Q: The target is glutamate--tRNA ligase from Eggerthellaceae.

Target sequence: MFDGPNVTLDEKSVAKVLTKEGARADEVLVAVRAILANESNPWECDPLQDACRALTETLDLKAKFIFQPIRVAVTGSQVSPPLFESIELMDRNDVVARIDYTLKTVFNK

Starting nanobody sequence: DVQLQESGGGLVQAGGSLRLSCAASGSISDFMVTGWWRQAPGKEREFVARIIVNEFAFLADSVKGRFTISIDSAENTLALQMNRLKPEDTAVYYCFANRGGSYWGQGTQVTVSS

In silico complex, binder last:
């Protein structure tokens, strides 16, 4: 599940979380990608979660619209184990690759 | 503290073009989000365009295909190229930037005549 750069996207989760009108999930994921790809950010649960939570102000979105797209892009589903505790145990490049795959597959970016 | 200053507004006939520019007191490439909003008389401020992480442009549906947003790193400016202008585009245009907080310019008037 959390090993490697590949993710299988659940179709219901994509529809409900990523392509739902008003979610702006493409905007969220490009910003999150930048945060997670930045090697100056410690690869630890709390700093990563705090950096992503700051996007609520940056993008003017409620917290669920920030975190649910990350969960789907990284795990493939809107339901998963605790997200940032899981990310902390993953390789940074694998997490970024999963986000890139989602951006390309769902949003053609 | 960040200061933003818009320029390039003016009067233009429908179908014409204008280029807005926004100068920032700090390095514009350091902002997570930069963009443009507009406000027509009697209306609420509305989103026009933004760039996220200096790379990904997002435009409002009403301006897609006509407007282009870009960053000129050498000039340290955010630009909005507005083509095929319509009277509905008449508004005060505000530069916006976000890095830990939101910063707004004073606005520049764009008037599109029939």

A: All structures and binding changes discussed here are computed predictions, not laboratory measurements.

Q: What comes of giving the nanobody alanine in place of Val53 and tyrosine in place of Phe56?

A: Predicted binding is improved, and this mutant becomes the incumbent, the design that further mutations build on. Both positions lie in CDR2. Valine rests against target Ala34, whereas the smaller alanine only grazes target Val30 and Ala34. Tyrosine keeps an aromatic ring on target Val30 and adds a hydroxyl. Neither contact change clearly explains the gain.

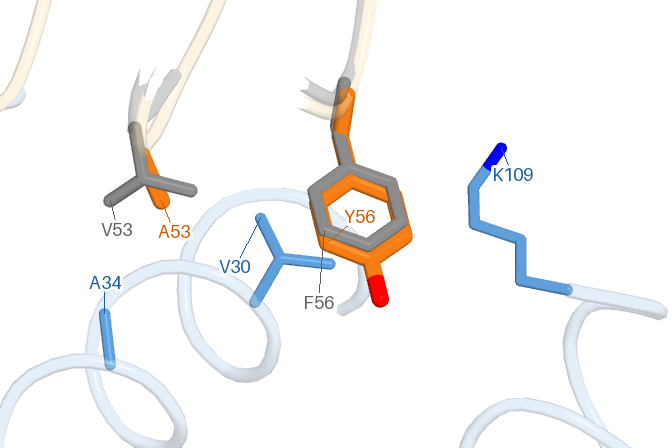
Tyrosine in place of Phe56 and alanine in place of Val53, with old side chains gray, new ones orange, and target Val30, Ala34 and Lys109 blue. Throughout, dashed lines are the polar contacts of just the one model drawn; a bond that most other predictions lack is treated as absent in the text.

Q: What about asparagine in place of Arg50, tryptophan in place of Ala53 and serine in place of Asn98?

A: The predicted loss is large. In the incumbent, Arg50 of CDR2 forms a salt bridge with target Glu27, and Asn98 of CDR3 lies against target Thr58. The mutant cannot be placed reliably, so its contacts are unknown. Removing the charge or crowding position 53 could be responsible.

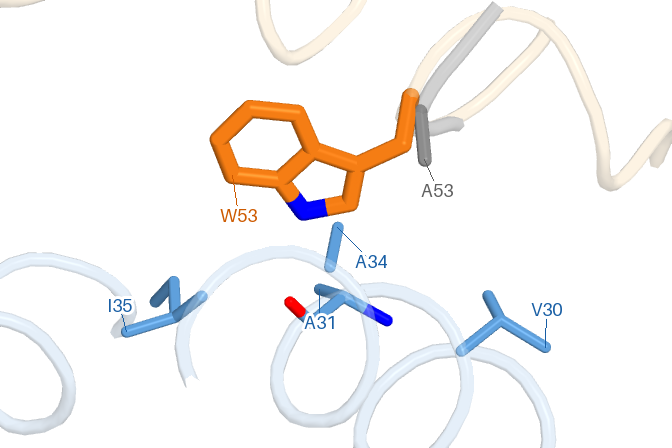
Tryptophan in place of Ala53, overlaid on the incumbent's pose beside target Val30, Ala31, Ala34 and Ile35.

Q: And glycine in place of Ala53, threonine in place of Ala57 and asparagine in place of Arg99?

A: Predicted binding is sharply reduced. Gly53 still brushes target Ala34 but no longer target Val30, Thr57 just reaches target Lys109, and position 99 makes no lasting contact either way. The nanobody's Met32 even gains target Ala34. These small shifts do not explain the loss, though glycine may loosen CDR2.

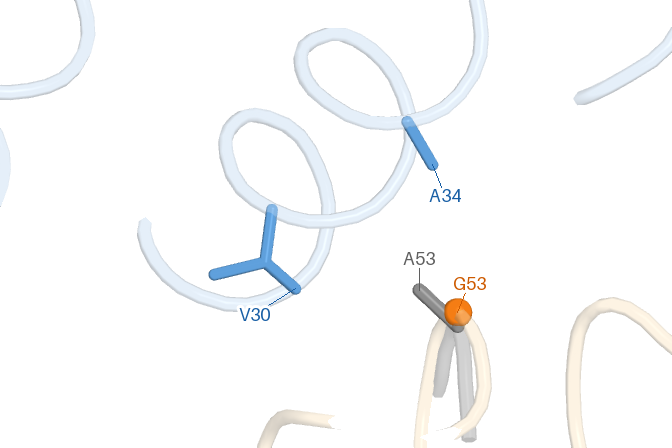
Glycine in place of Ala53, with target Val30 and Ala34.

Q: How does the nanobody fare with lysine in place of Arg50, histidine in place of Ala53 and asparagine in place of Tyr56?

A: It shows a large predicted loss. Lysine retains the salt bridge to target Glu27, histidine meets target Ala34 more fully than alanine does, and asparagine still touches target Val30. A small polar amide may cover that valine less well than an aromatic ring, but the three effects cannot be separated.

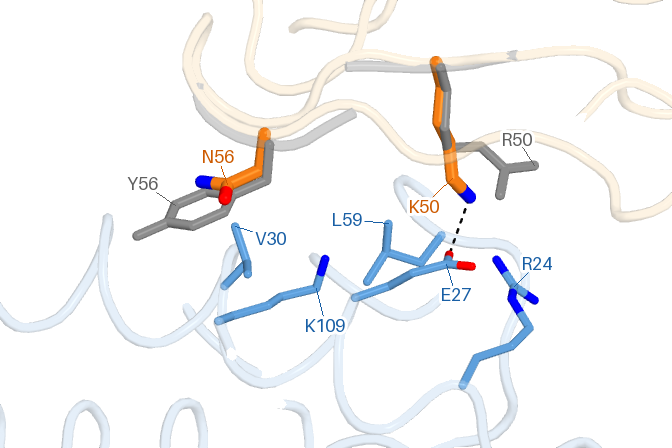
Lysine in place of Arg50 and asparagine in place of Tyr56, near target Arg24, Glu27, Val30 and Lys109.

Q: What happens with tyrosine in place of both Met32 and Ile52, plus tryptophan in place of Phe58?

A: Predicted binding is greatly reduced, and no dependable arrangement emerges. In the incumbent, Met32 of CDR1 covers target Ala31, Ile35 and Thr58, while Ile52 and Phe58 both lie against target Glu27 and Val30. All three replacements are bulkier, so they may not fit against this helical surface.

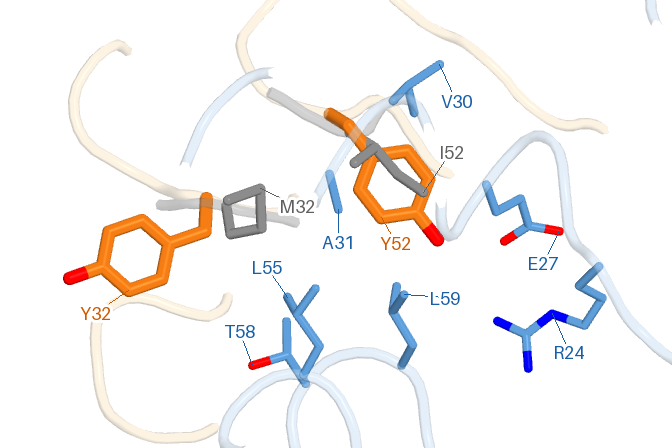
Tyrosine in place of Met32 and Ile52, superimposed on the incumbent's pose with target Glu27, Val30, Ala31 and Thr58.

Q: Suppose it has isoleucine in place of Met32, alanine in place of Arg50 and arginine in place of Ile52?

A: A large predicted loss follows, with the nanobody's position uncertain. Alanine cannot reproduce Arg50's salt bridge, and arginine brings a long, charged side chain to where Ile52 meets the nonpolar target Val30 and Ala31. Either could plausibly disrupt the interface.

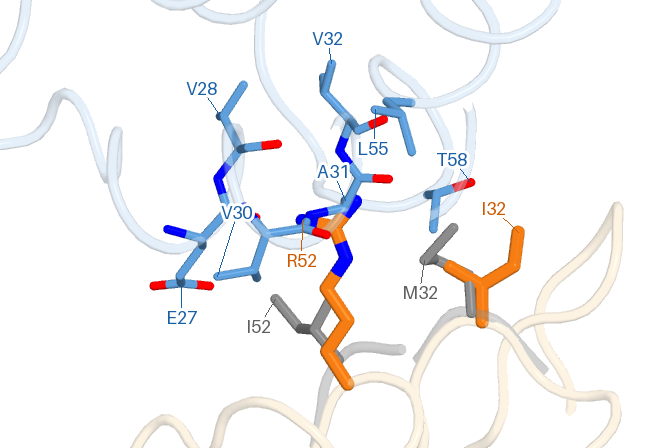
Arginine in place of Ile52 and isoleucine in place of Met32, overlaid on the incumbent's pose near target Glu27, Val30, Ala31 and Thr58.

Q: What about serine in place of Asp30, serine in place of Asn98 and arginine in place of Gly101?

A: This is a predicted gain, and all three mutations carry forward. Where the incumbent's Asn98 only leans on target Thr58, Ser98 also hydrogen-bonds to it, as does the backbone of nanobody Gly100. The shorter side chain may let CDR3 settle closer. Arg101 skims the oppositely charged target Glu57, while position 30 has no persistent contact before or after. Elsewhere, Met32 gains target Ala34 and Ile52 gains target Leu59. No single mutation can take the credit.

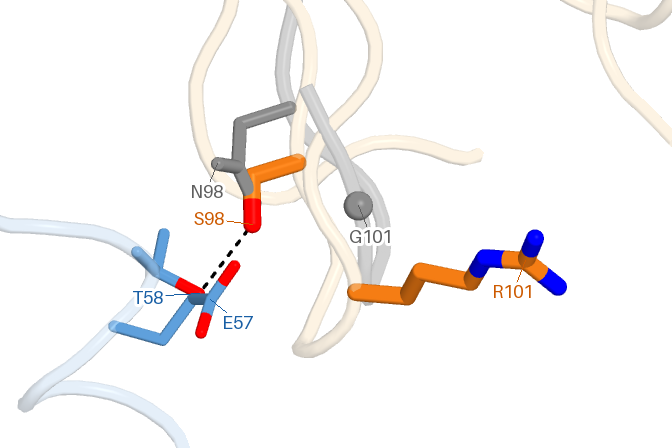
Serine in place of Asn98 and arginine in place of Gly101, with target Glu57 and Thr58.

Q: And leucine in place of Met32, valine in place of Thr34 and asparagine in place of Arg99?

A: Predicted binding is improved, making this the new incumbent. Leucine keeps methionine's hydrophobic contacts with target Ala31 and Ile35 but gives up target Ala34 and Thr58. Nanobody position 34 stays off the interface, and position 99 still only grazes target Thr58. Framework Trp37 now meets target Asp60 and Tyr56 reaches target Lys109, while Ile52 leaves target Leu59 and Ser102 loses a backbone hydrogen bond to target Glu57. The nanobody may sit a little differently, but the source of the gain is unclear.

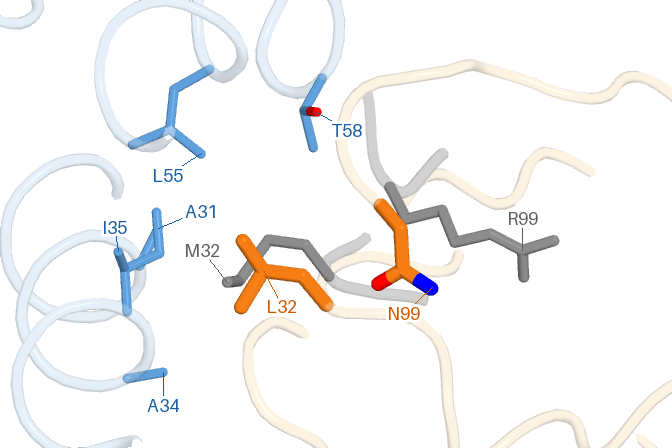
Leucine in place of Met32 and asparagine in place of Arg99, beside target Ala31, Ala34, Ile35 and Thr58.

Q: What follows from asparagine in place of Ile52 and methionine in place of Tyr56?

A: Predicted binding is much reduced, and the mutant has no trustworthy placement. Ile52 ordinarily covers target Glu27, Val30 and Ala31, with Tyr56 against target Val30 and Lys109. Trading a branched hydrocarbon for an amide, and a ring for a flexible chain, probably weakens the cover over that valine.

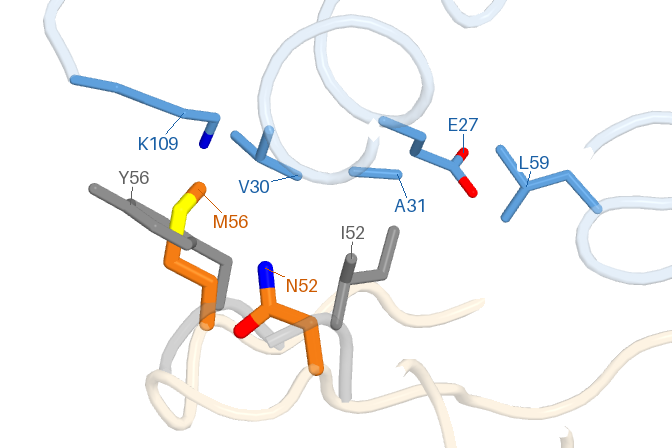
Asparagine in place of Ile52 and methionine in place of Tyr56, set on the incumbent's pose with target Glu27, Val30, Ala31 and Lys109.

Q: How about leucine in place of Ile52, phenylalanine in place of Tyr56 and valine in place of Phe96?

A: The result is a large predicted loss, without a reliable picture of the new contacts. All three replacements are hydrophobic, so shape or size may matter too. Leucine branches differently from isoleucine, phenylalanine lacks tyrosine's hydroxyl, and valine may be too short to reach target Thr58 as Phe96 does.

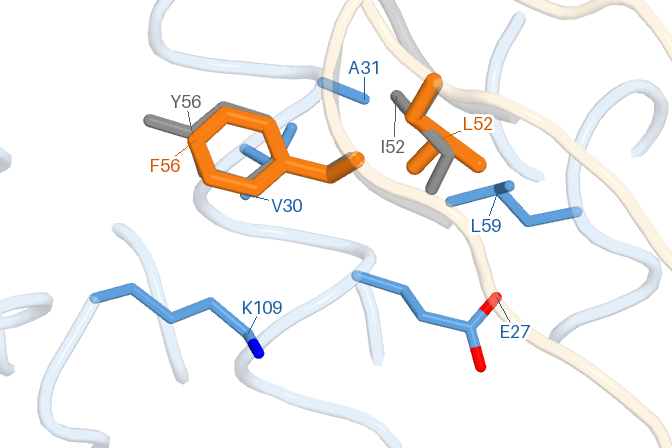
Leucine in place of Ile52 and phenylalanine in place of Tyr56, near target Glu27, Val30, Ala31 and Lys109.

Q: What do glutamate in place of Leu32, lysine in place of Arg50 and serine in place of Asn99 do?

A: Predicted binding is reduced. Leucine's snug contact with target Ala31 and Ile35 gives way to glancing ones with target Ile35, Leu55 and Thr58, suggesting that a charge suits this mostly nonpolar patch poorly. Lys50 preserves the salt bridge and Ser99 remains marginal, but Trp37 loses target Asp60.

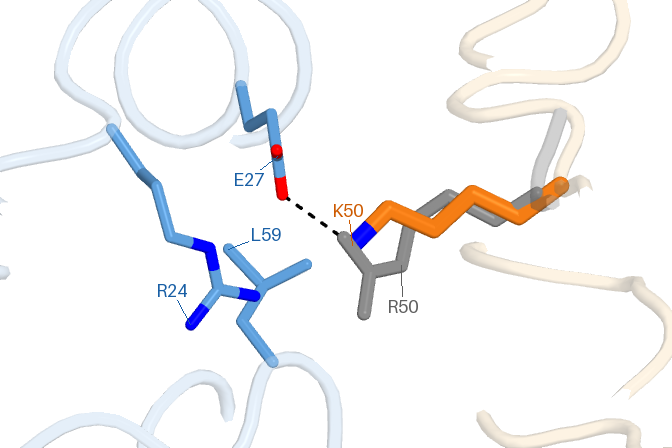
Lysine in place of Arg50, with target Arg24, Glu27 and Leu59.

Q: And methionine in place of Leu32 with tyrosine in place of Phe96?

A: That pair brings a large predicted loss. Methionine regains target Ala34 and Thr58, and tyrosine exchanges phenylalanine's packing against target Thr58 for hydrogen bonding to the backbone of target Glu57 and Thr58. Trp37 loses target Asp60. Accommodating the hydroxyl may displace the nanobody, so added contacts need not mean a better fit.

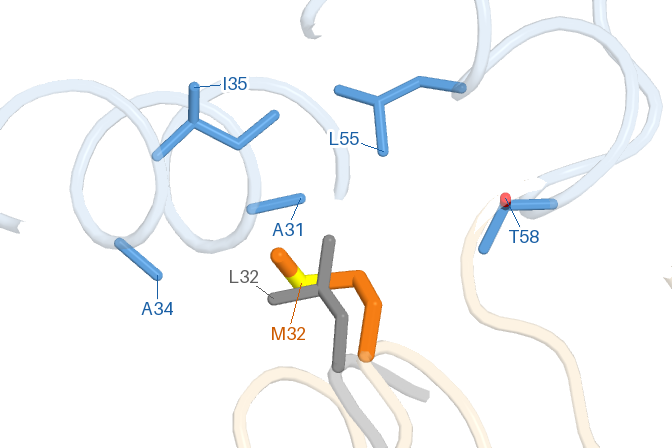
Methionine in place of Leu32, beside target Ala31, Ala34, Ile35, Leu55 and Thr58.

Q: What about lysine in place of Arg50, serine in place of Ala53 and phenylalanine in place of Gly100?

A: There is a predicted loss. Lys50 still pairs with target Glu27, and Ser53 brushes target Ala34 as alanine does. Phe100 reaches target Ala51 and Ala54, while the backbone hydrogen bond to target Thr58 passes from Gly100 to Asn99. Ser102 lets go of target Glu57, and Trp37 of target Asp60. Rearranging CDR3 may cost more than the new ring provides.

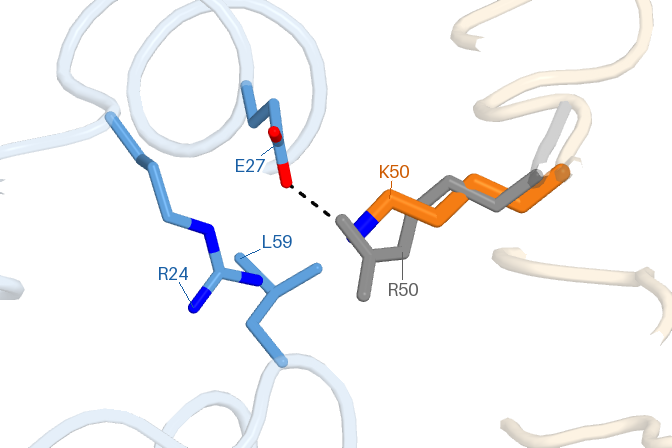
Lysine in place of Arg50, shown among target Arg24, Glu27 and Leu59.

Q: How does a mutant fare with valine in place of Leu32, tyrosine in place of Phe96 and glutamine in place of Asn99?

A: Its predicted binding is strongly reduced. The shorter valine keeps target Ala31 but misses target Ile35. Tyr96 hardly reaches target Thr58, and Gln99 loses asparagine's faint contact with it. Thinner packing on both target helices is a plausible cause.

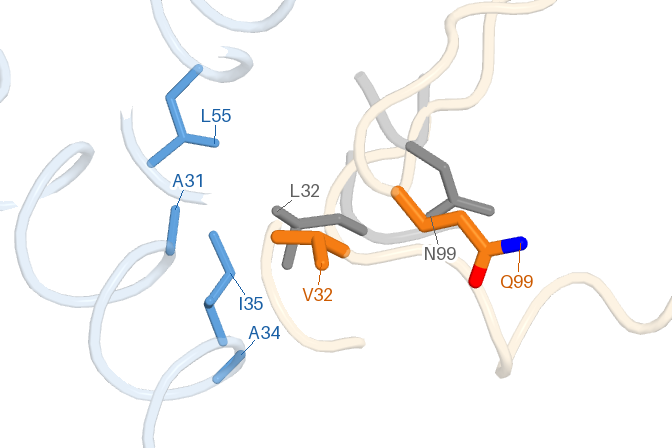
Valine in place of Leu32 and glutamine in place of Asn99, with target Ala31, Ala34, Ile35 and Leu55.

Q: What happens with glycine in place of Arg50 and tryptophan in place of Phe96?

A: The predicted loss is large, and the binding geometry is unresolved. Glycine removes the charge that pairs with target Glu27, and tryptophan may be too big for the space Phe96 fills beside target Thr58.

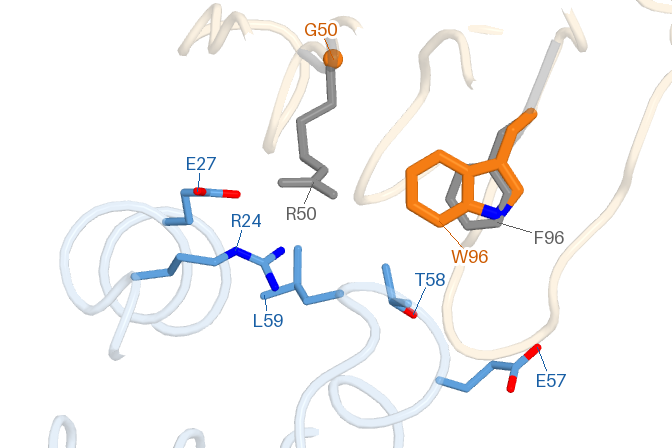
Tryptophan in place of Phe96 and glycine in place of Arg50, overlaid on the incumbent's pose near target Arg24, Glu27, Glu57 and Thr58.

Q: And alanine in place of Arg50, leucine in place of Tyr56 and asparagine in place of Ser98?

A: Predicted binding is greatly reduced. The mutant's contacts cannot be assigned with confidence, but it gives up the arginine that pairs with target Glu27, the ring over target Val30 and the hydroxyl at target Thr58. Any of these could contribute.

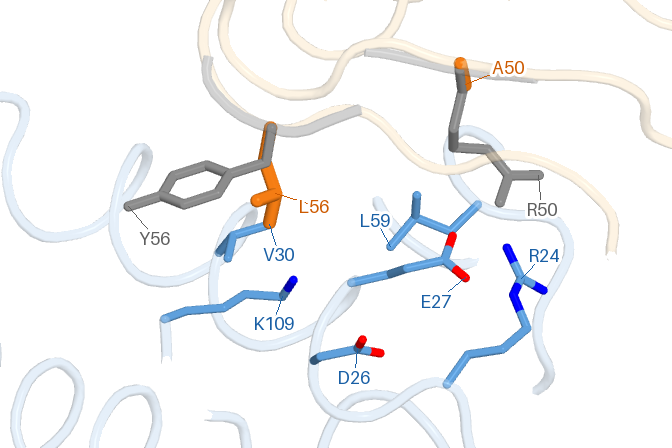
Leucine in place of Tyr56 and alanine in place of Arg50, superimposed on the incumbent's pose with target Arg24, Glu27, Val30 and Lys109.

Q: Which design comes out best overall?

A: The incumbent carrying Ser30, Leu32, Val34, Ala53, Tyr56, Ser98, Asn99 and Arg101. Its predicted binding is greatly improved over the start, and its interface is modelled with confidence.

Its sequence is: DVQLQESGGGLVQAGGSLRLSCAASGSISSFLVVGWWRQAPGKEREFVARIIANEYAFLADSVKGRFTISIDSAENTLALQMNRLKPEDTAVYYCFASNGRSYWGQGTQVTVSS

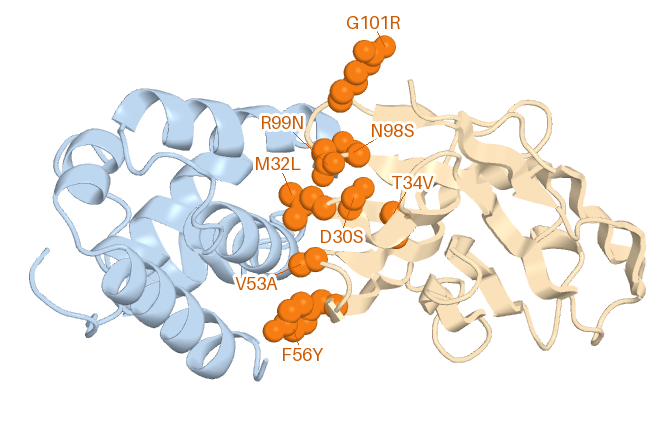
The whole final complex, with the target pale blue, the nanobody pale orange and side chains that differ from the start as orange spheres.

Q: What does this target want from a binder?

A: The predictions favor well-fitted hydrophobic cover along one target helix: Leu32 on target Ala31 and Ile35, and Ile52 with the aromatic Tyr56 and Phe58 around target Val30. They also favor Arg50 paired with target Glu27, despite the like charge of target Arg24 nearby. Lysine keeps that bridge, but appears only in mutants with predicted losses.

On the other helix, target Thr58 takes packing from Val33 and Phe96 and hydrogen bonds from the small Ser98 and the Gly100 backbone. Ser102 hydrogen-bonds to target Glu57, and Trp37 rests on target Asp60 in the adjoining loop.

Because the mutations come in groups, rules for single positions remain inferences. With that caveat, the predictions favor keeping alanine at nanobody position 53, and avoiding a charged or shortened side chain at 32, loss of the charge at 50, loss of the ring at 56, and replacement of Ile52 or Phe96.